The target is SRP19 from Gordonia.

Target sequence: MIPAYRSSMFTFTRYDPVVLEDLNKKAKKAGLHVADAKKRDLYSIRKVKNGKLVAKNVDADEALRVIKQYK

Starting nanobody (VHH), numbered sequentially along the chain: QVQLVETGGGLVQPGGSLRLSCTASGYSIDDYSMNWVRQAPGKGLEWLSGINAINDRTYYVDSVKGRFTISRDNAKNTLYLQMNSLQPDDTAVYFCARTPSSSRPDEFDYWGQGTQVTVSS

Co-folded model of the target and the binder:
Amino acid sequence: MIPAYRSSMFTFTRYDPVVLEDLNKKAKKAGLHVADAKKRDLYSIRKVKNGKLVAKNVDADEALRVIKQYK
Amino acid sequence: QVQLVETGGGLVQPGGSLRLSCTASGYSIDDYSMNWVRQAPGKGLEWLSGINAINDRTYYVDSVKGRFTISRDNAKNTLYLQMNSLQPDDTAVYFCARTPSSSRPDEFDYWGQGTQVTVSS
Repeated sequence: MIPAYRSSMFTFTRYDPVVLEDLNKKAKKAGLHVADAKKRDLYSIRKVKNGKLVAKNVDADEALRVIKQYK
Repeated sequence: QVQLVETGGGLVQPGGSLRLSCTASGYSIDDYSMNWVRQAPGKGLEWLSGINAINDRTYYVDSVKGRFTISRDNAKNTLYLQMNSLQPDDTAVYFCARTPSSSRPDEFDYWGQGTQVTVSS
């Protein structure tokens, strides 16, 4: 049996909100910097060295994947 | 194609321990928040524990804090639930589940088939 529904399964989920600081702790190790985009809860990612855009208007989960895969 | 497969369930005596495993294929397990959820006989689903992919923090429902530990081994692409001090009330089918968006932690897009844990009473 595979459960397939939302929110009715929880009385409370204890995840912390995603914060820019957490993304930047990982991005820094890759030579990247993450900033808020114009739209809420979206981000841009640039190279620290030269400011060149690596990703634009990505959510936190996509930003994590871009950072992890960045050479 | 995303697939999650739980193993490690079985019969244990009260006070016993088990470690459940959830092996992921089709994606890297540390790219998404992951969760353990259980369903006791005749009852609804109960979220137990999660690990957040962005900050690597772990979370637990109060009833399992101190007894259960979520962890993962990225090299094996496997999520774990170490369960100690098991009691008959812990009898359930245990599922691992993936959260597609960290901003919506109560949503799950992929589930394993489940593994039965039975604690004798």

All structures and binding effects described here are computational predictions, with no experimental measurements behind them.

## Trial 1: I54Y

The binder's I54, in CDR2, rests against target residues L23, A60 and L64. With I54Y, predicted affinity is lower, and the starting sequence remains the working design. The variant has no reliable pose, but a large ring with a polar tip may fit this hydrophobic patch poorly.

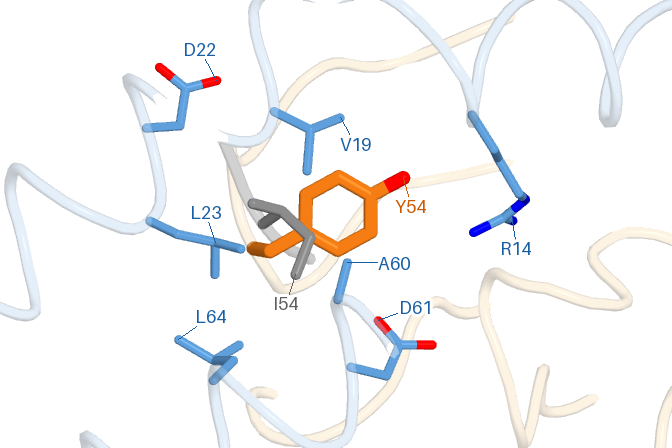
I54Y near target L23, A60 and L64, with the old side chain gray, the new one orange and target residues blue. Throughout, dashed lines are the polar contacts of just the one model drawn; the text goes by what most predictions agree on, which may be fewer bonds.

## Trial 2: D106E

D106E lengthens an acidic CDR3 side chain that lies against the target's R6 and F10. Predicted affinity is about the same, so D106 stays. The glutamate forms a salt bridge with R6 but gives up the packing on F10, and the two changes may cancel.

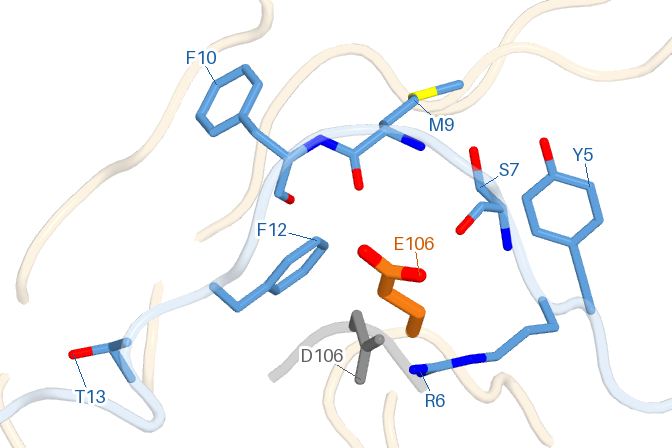
D106E beside target R6 and F10.

## Trial 3: S33M

S33M replaces a CDR1 serine that has no steady contact with the target. Predicted affinity hardly moves, and the substitution is dropped. Methionine finds no lasting partner either, so its extra hydrophobic surface probably goes unused.

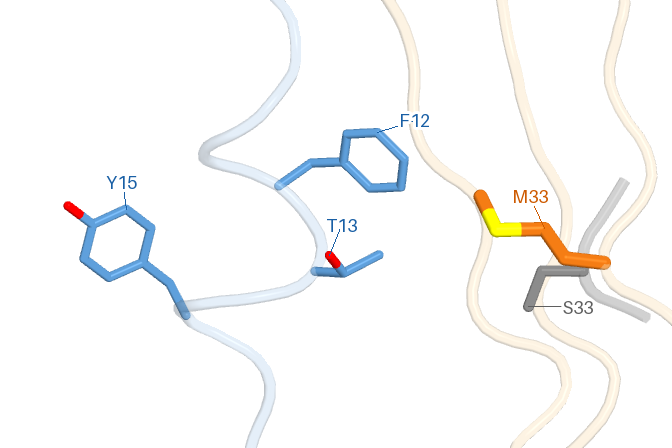
S33M with target F12, T13 and Y15.

## Trial 4: D106G

D106G removes the CDR3 side chain that meets target R6 and F10. Predicted affinity is essentially unchanged, and the working design keeps D106. Glycine only grazes target Y5, R6, S7 and F10, while the binder's W47 gains contact with target F12. The aspartate appears dispensable, or the new packing compensates for it.

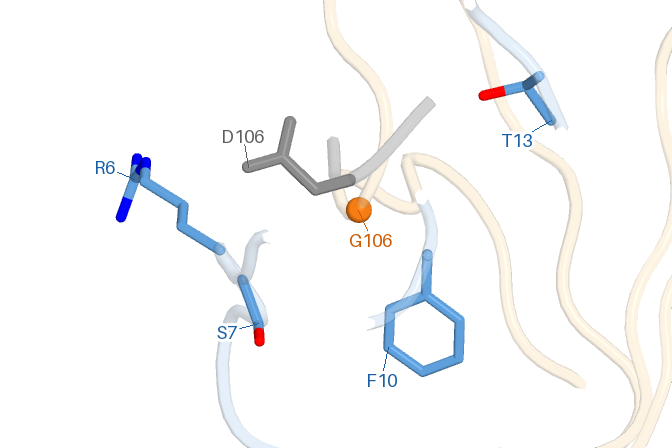
D106G near target R6, S7 and F10.

## Trial 5: P100D

P100D replaces a CDR3 proline that makes no consistent target contact. The variant has lower predicted affinity and is set aside. It cannot be placed confidently on the target, so contacts offer no explanation. Proline restricts the backbone and may help hold the loop in shape.

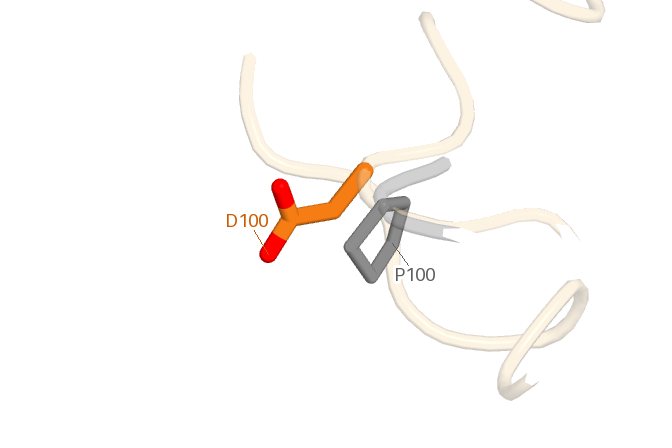
P100D, with no target residue close enough to be drawn.

## Trial 6: S101K

S101K puts a long, positive side chain in place of a CDR3 serine that brushes target D61. Predicted affinity is lower, so serine stays. No dependable pose emerges. A nearby acid does not guarantee a salt bridge, and lysine may simply lack room here.

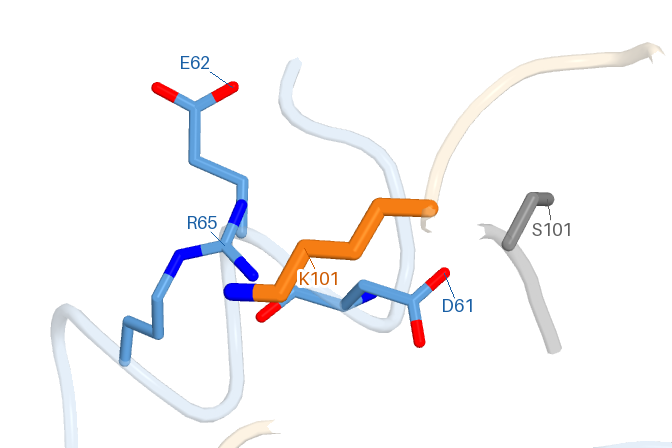
S101K laid onto the working design's pose, near target D61, E62 and R65.

## Trial 7: I54H+Y59F+S101K+S102Y

In CDR2, I54 contacts the target's hydrophobic patch and Y59 lies against target R14. In CDR3, S101 skims target D61 and S102 hydrogen-bonds to it. Substituting all four gives lower predicted affinity, and none is kept. The binding geometry is uncertain. S101K is already unfavorable alone, though the others may add to the cost.

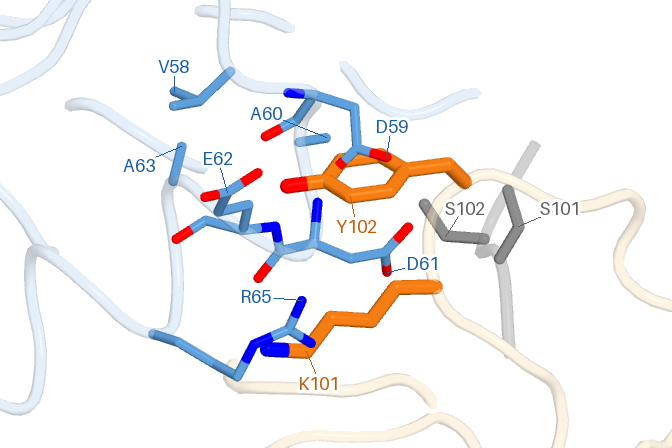
S102Y and S101K laid onto the working design's pose, near target D59, D61 and R65.

## Trial 8: T99I+P100V+P105R+E107G

Of these CDR3 residues, only E107 engages the target steadily, through a salt bridge with R6. Predicted affinity comes out lower, leaving the working design as it is. No trustworthy pose is found. Glycine cannot make that salt bridge, and replacing both prolines may loosen the loop, but these effects cannot be separated.

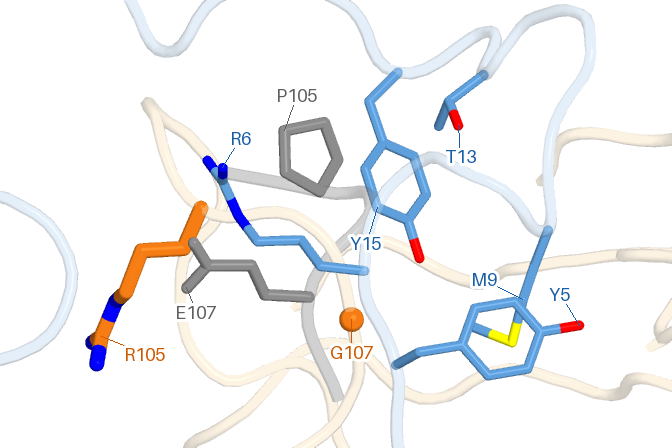
P105R and E107G laid onto the working design's pose, near target R6, T13 and Y15.

## Trial 9: A53H+I54L+D106H+E107G

In CDR2, A53 lightly touches target K26 and L64, next to I54 on the hydrophobic patch. In CDR3, D106 meets target R6 and F10, and E107 pairs with R6. This set is discarded with lower predicted affinity. Its pose is unresolved, although removing acids beside an arginine plausibly weakens electrostatic attraction.

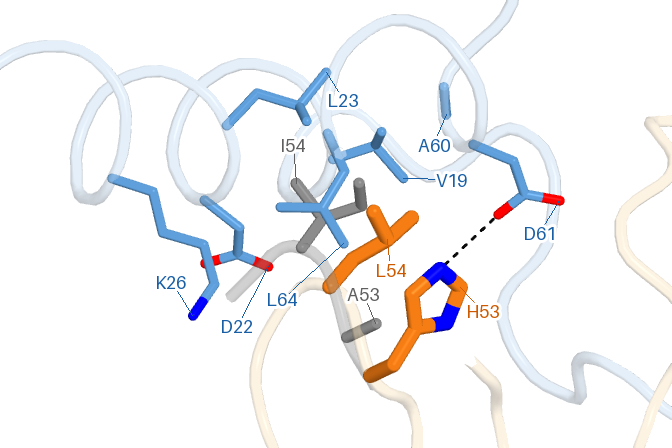
I54L and A53H near target L23, K26 and L64.

## Trial 10: D30Q

D30Q neutralizes a CDR1 residue that holds target K68 through a salt bridge and a backbone hydrogen bond. There is little change in predicted affinity, and D30 is retained. Glutamine rests against K68, while the binder's D31 also loses its salt bridge to that lysine. These charge pairs seem to contribute little overall, perhaps because water competes for them.

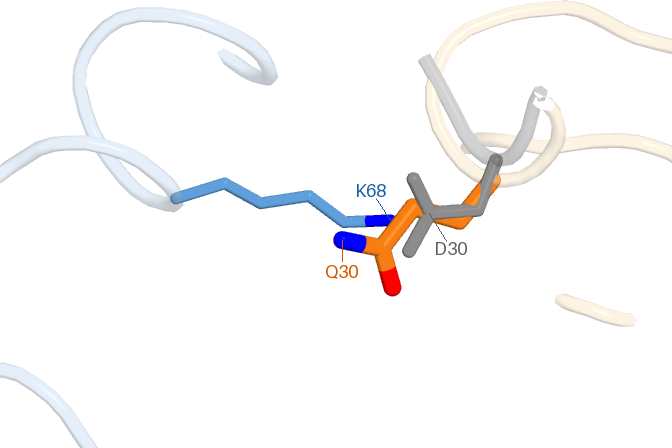
D30Q beside target K68.

## Trial 11: N52S+I54L+P105H+D106H

N52 in CDR2 and P105 in CDR3 lack steady target contacts, whereas I54 sits on the hydrophobic patch and D106 on target R6 and F10. The combination has lower predicted affinity and is not adopted. It yields no convincing pose. I54L and D106H also appear in trial 9, which casts suspicion on them without isolating either.

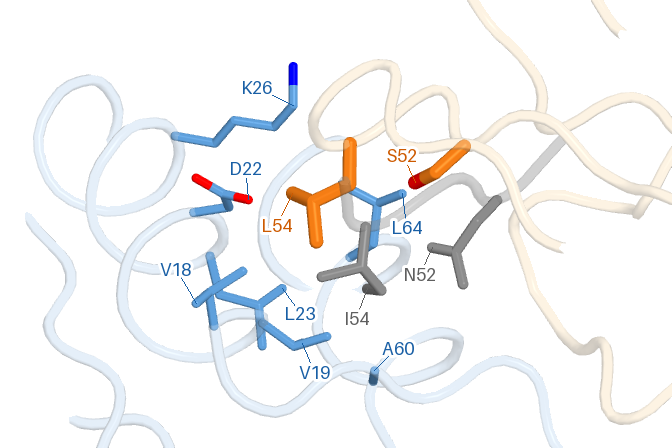
I54L and N52S near target V18, L23 and L64.

## Trial 12: S33R+N35R+S101P+D106L

The CDR1 residues S33 and N35 have no regular target partners. In CDR3, S101 grazes target D61 and D106 contacts R6 and F10. Predicted affinity is lower after these substitutions, and the working design stands. With no reliable pose, the cause is open: the arginines may crowd the binder's surface, or proline may distort CDR3.

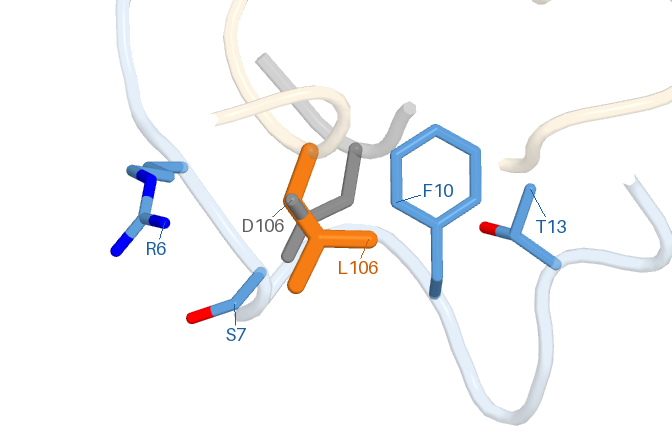
D106L laid onto the working design's pose, near target R6 and F10.

## Trial 13: D31T

D31T exchanges a CDR1 aspartate, salt-bridged to target K68, for a small, neutral, branched residue. Predicted affinity is much higher, and this variant becomes the working design.

T31 packs against target R65 and K68 and makes a backbone hydrogen bond to R65. The binder's Y32 now leans on R65 too, while D30 trades its backbone hydrogen bond to K68 for packing. Arginine and lysine have long hydrocarbon stems, and threonine probably fits against them at a smaller cost in lost hydration than aspartate.

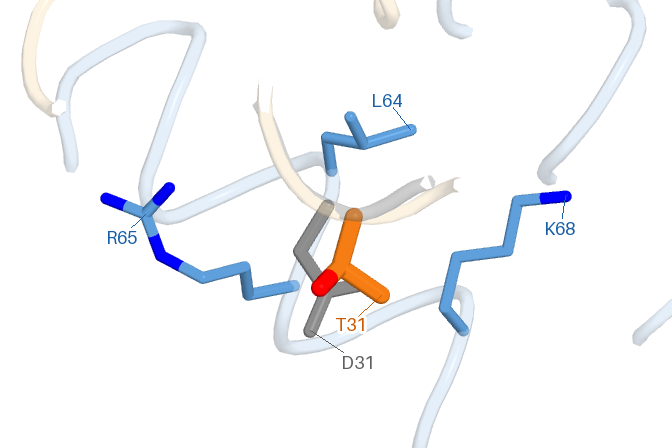
D31T beside target L64, R65 and K68.

## Trial 14: T31D+I54L+P100D+P105R

In the working design, T31 engages target R65 and K68, and I54 covers the hydrophobic patch. In CDR3, P100 now brushes target D61 and R65, and P105 rests on target F10. Changing all four makes predicted affinity much lower, so none carries forward. No pose is dependable. Undoing D31T probably accounts for part of the loss.

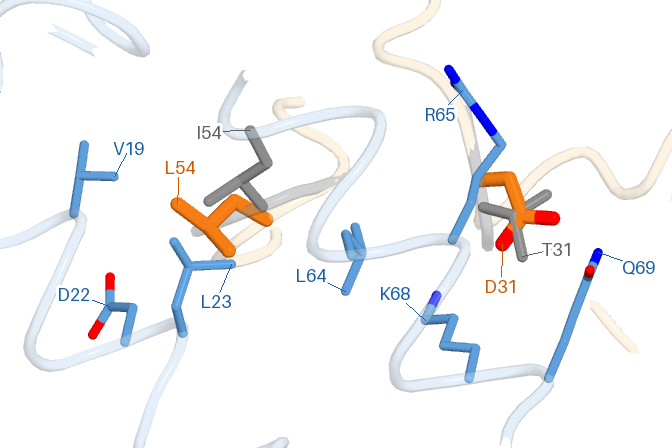
I54L and T31D near target L23, L64, R65 and K68.

## Trial 15: T99E+S103R+F108Y+Y110F

These CDR3 positions are scarcely engaged: T99 and Y110 have no steady contacts, S103 skims target R14, and F108 skims target Y5. Together the substitutions give higher predicted affinity, and all join T31 in the working design.

The pose shifts, and E99 hydrogen-bonds to target Y15. R103 only grazes target D59 and D61, Y108 brushes R14, and F110 has no steady partner. Elsewhere, binder I54 extends its packing to target V18 and D61, and binder R57 settles against D16. Packing is lost between binder D30, T31 and W47 and target K68, R65 and F10, respectively. The new hydrogen bond and broader CDR2 contact may explain the gain, but no single substitution can take credit.

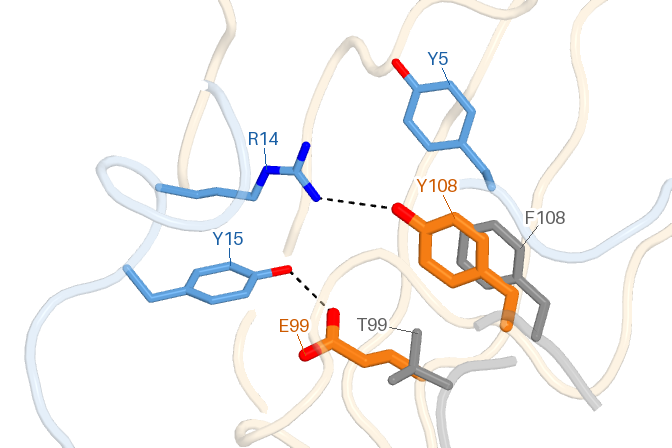
F108Y and T99E near target Y5, R14 and Y15.

## Trial 16: Y59F

Y59 in CDR2 now lies along target R14, Y15 and D16, hydrogen-bonding to the backbone and side chain of D16. Y59F removes just its hydroxyl. Predicted affinity is lower, and tyrosine stays. In a shifted pose, phenylalanine contacts target F10 and R14, and binder I54 loses target V18. The hydroxyl likely helps anchor CDR2 at D16.

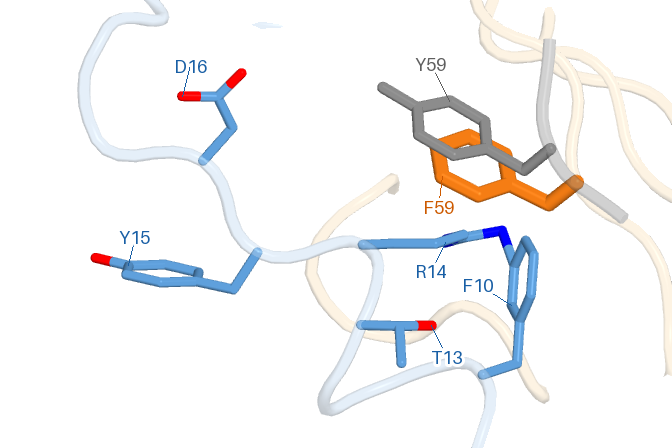
Y59F near target F10, R14, Y15 and D16.

## Trial 17: T31D

T31D restores the original CDR1 aspartate where threonine contacts target K68 and makes a backbone hydrogen bond to R65. The result is much lower predicted affinity, so T31 remains. Aspartate barely reaches target L64, R65 and K68. Binder R57 also loses its packing on target D16, and binder P100 its backbone hydrogen bond to R65. This reversal supports the inference from trial 13 that close fit matters more here than opposite charge.

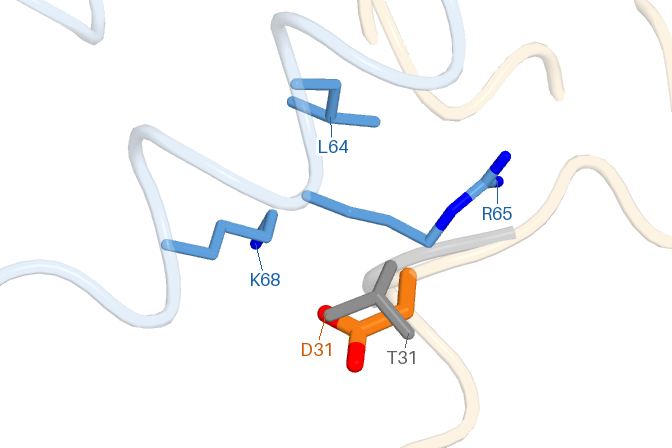
T31D beside target L64, R65 and K68.

## Trial 18: N52I+P100T+S102G+P105R

N52 in CDR2 lightly touches target V18. In CDR3, P100 makes a backbone hydrogen bond to target R65, S102 hydrogen-bonds to D61, and P105 rests on Y15. Predicted affinity is far lower with these substitutions, and they are dropped.

The binder shifts: I52 meets target R14, T100 grazes D59, G102 makes a backbone hydrogen bond to D59, and R105 has no steady partner. Binder S33 gains hydrogen bonds to target D61, T31 moves its packing from K68 to R65, and I54 loses V18 and A60. Replacing the prolines and adding glycine may leave CDR3 too flexible, though the individual effects are unknown.

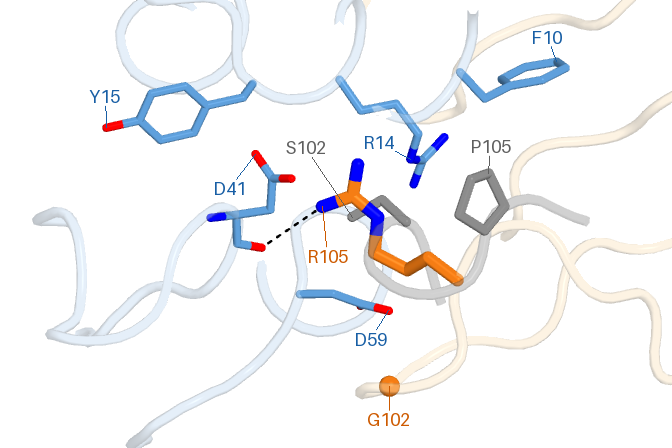
P105R and S102G near target R14, Y15 and D59, with the earlier binder laid onto the new pose.

## The final design

The best design carries D31T+T99E+S103R+F108Y+Y110F. Its predicted affinity is much higher than that of the starting nanobody, and its interface is modelled with moderate confidence.

Final sequence: QVQLVETGGGLVQPGGSLRLSCTASGYSIDTYSMNWVRQAPGKGLEWLSGINAINDRTYYVDSVKGRFTISRDNAKNTLYLQMNSLQPDDTAVYFCAREPSSRRPDEYDFWGQGTQVTVSS

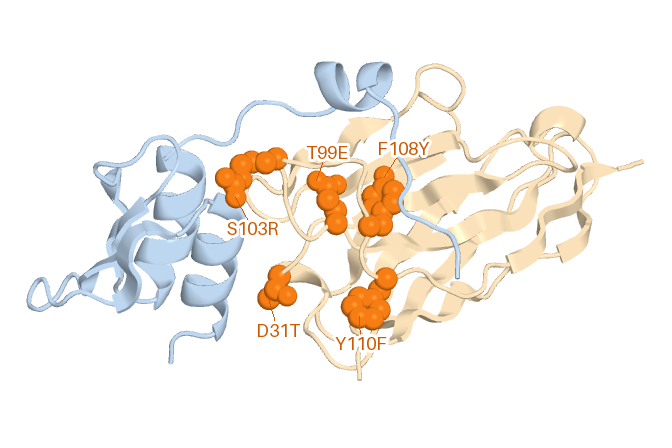
The final complex, with the target pale blue, the binder pale orange and side chains that differ from the start as orange spheres.

## What this target wants from a binder

The predictions most clearly favor threonine over aspartate at binder position 31. Although target R65 and K68 are positive, a small neutral residue appears to suit them better here, with binder Y32 packing alongside. The charge at position 30 seems less important.

In CDR2, they favor keeping the aliphatic I54 against target V18, L23, A60 and L64, and tyrosine at position 59 for its hydrogen bonds to target D16. Binder D56 and R57 supply salt bridges to target K26 and D16, though neither is tested by substitution.

In CDR3, the predictions favor E99, R103, Y108 and F110 as a group, with E99 accepting a hydrogen bond from target Y15. They also support keeping P100 and, on evidence from combined substitutions only, the small polar S102 at target D61 and P105 at target Y15. Position 106 tolerates glutamate or glycine in the starting design.

For higher predicted affinity, avoid aspartate at binder positions 31 and 100, tyrosine at 54, lysine at 101 and loss of the hydroxyl at 59.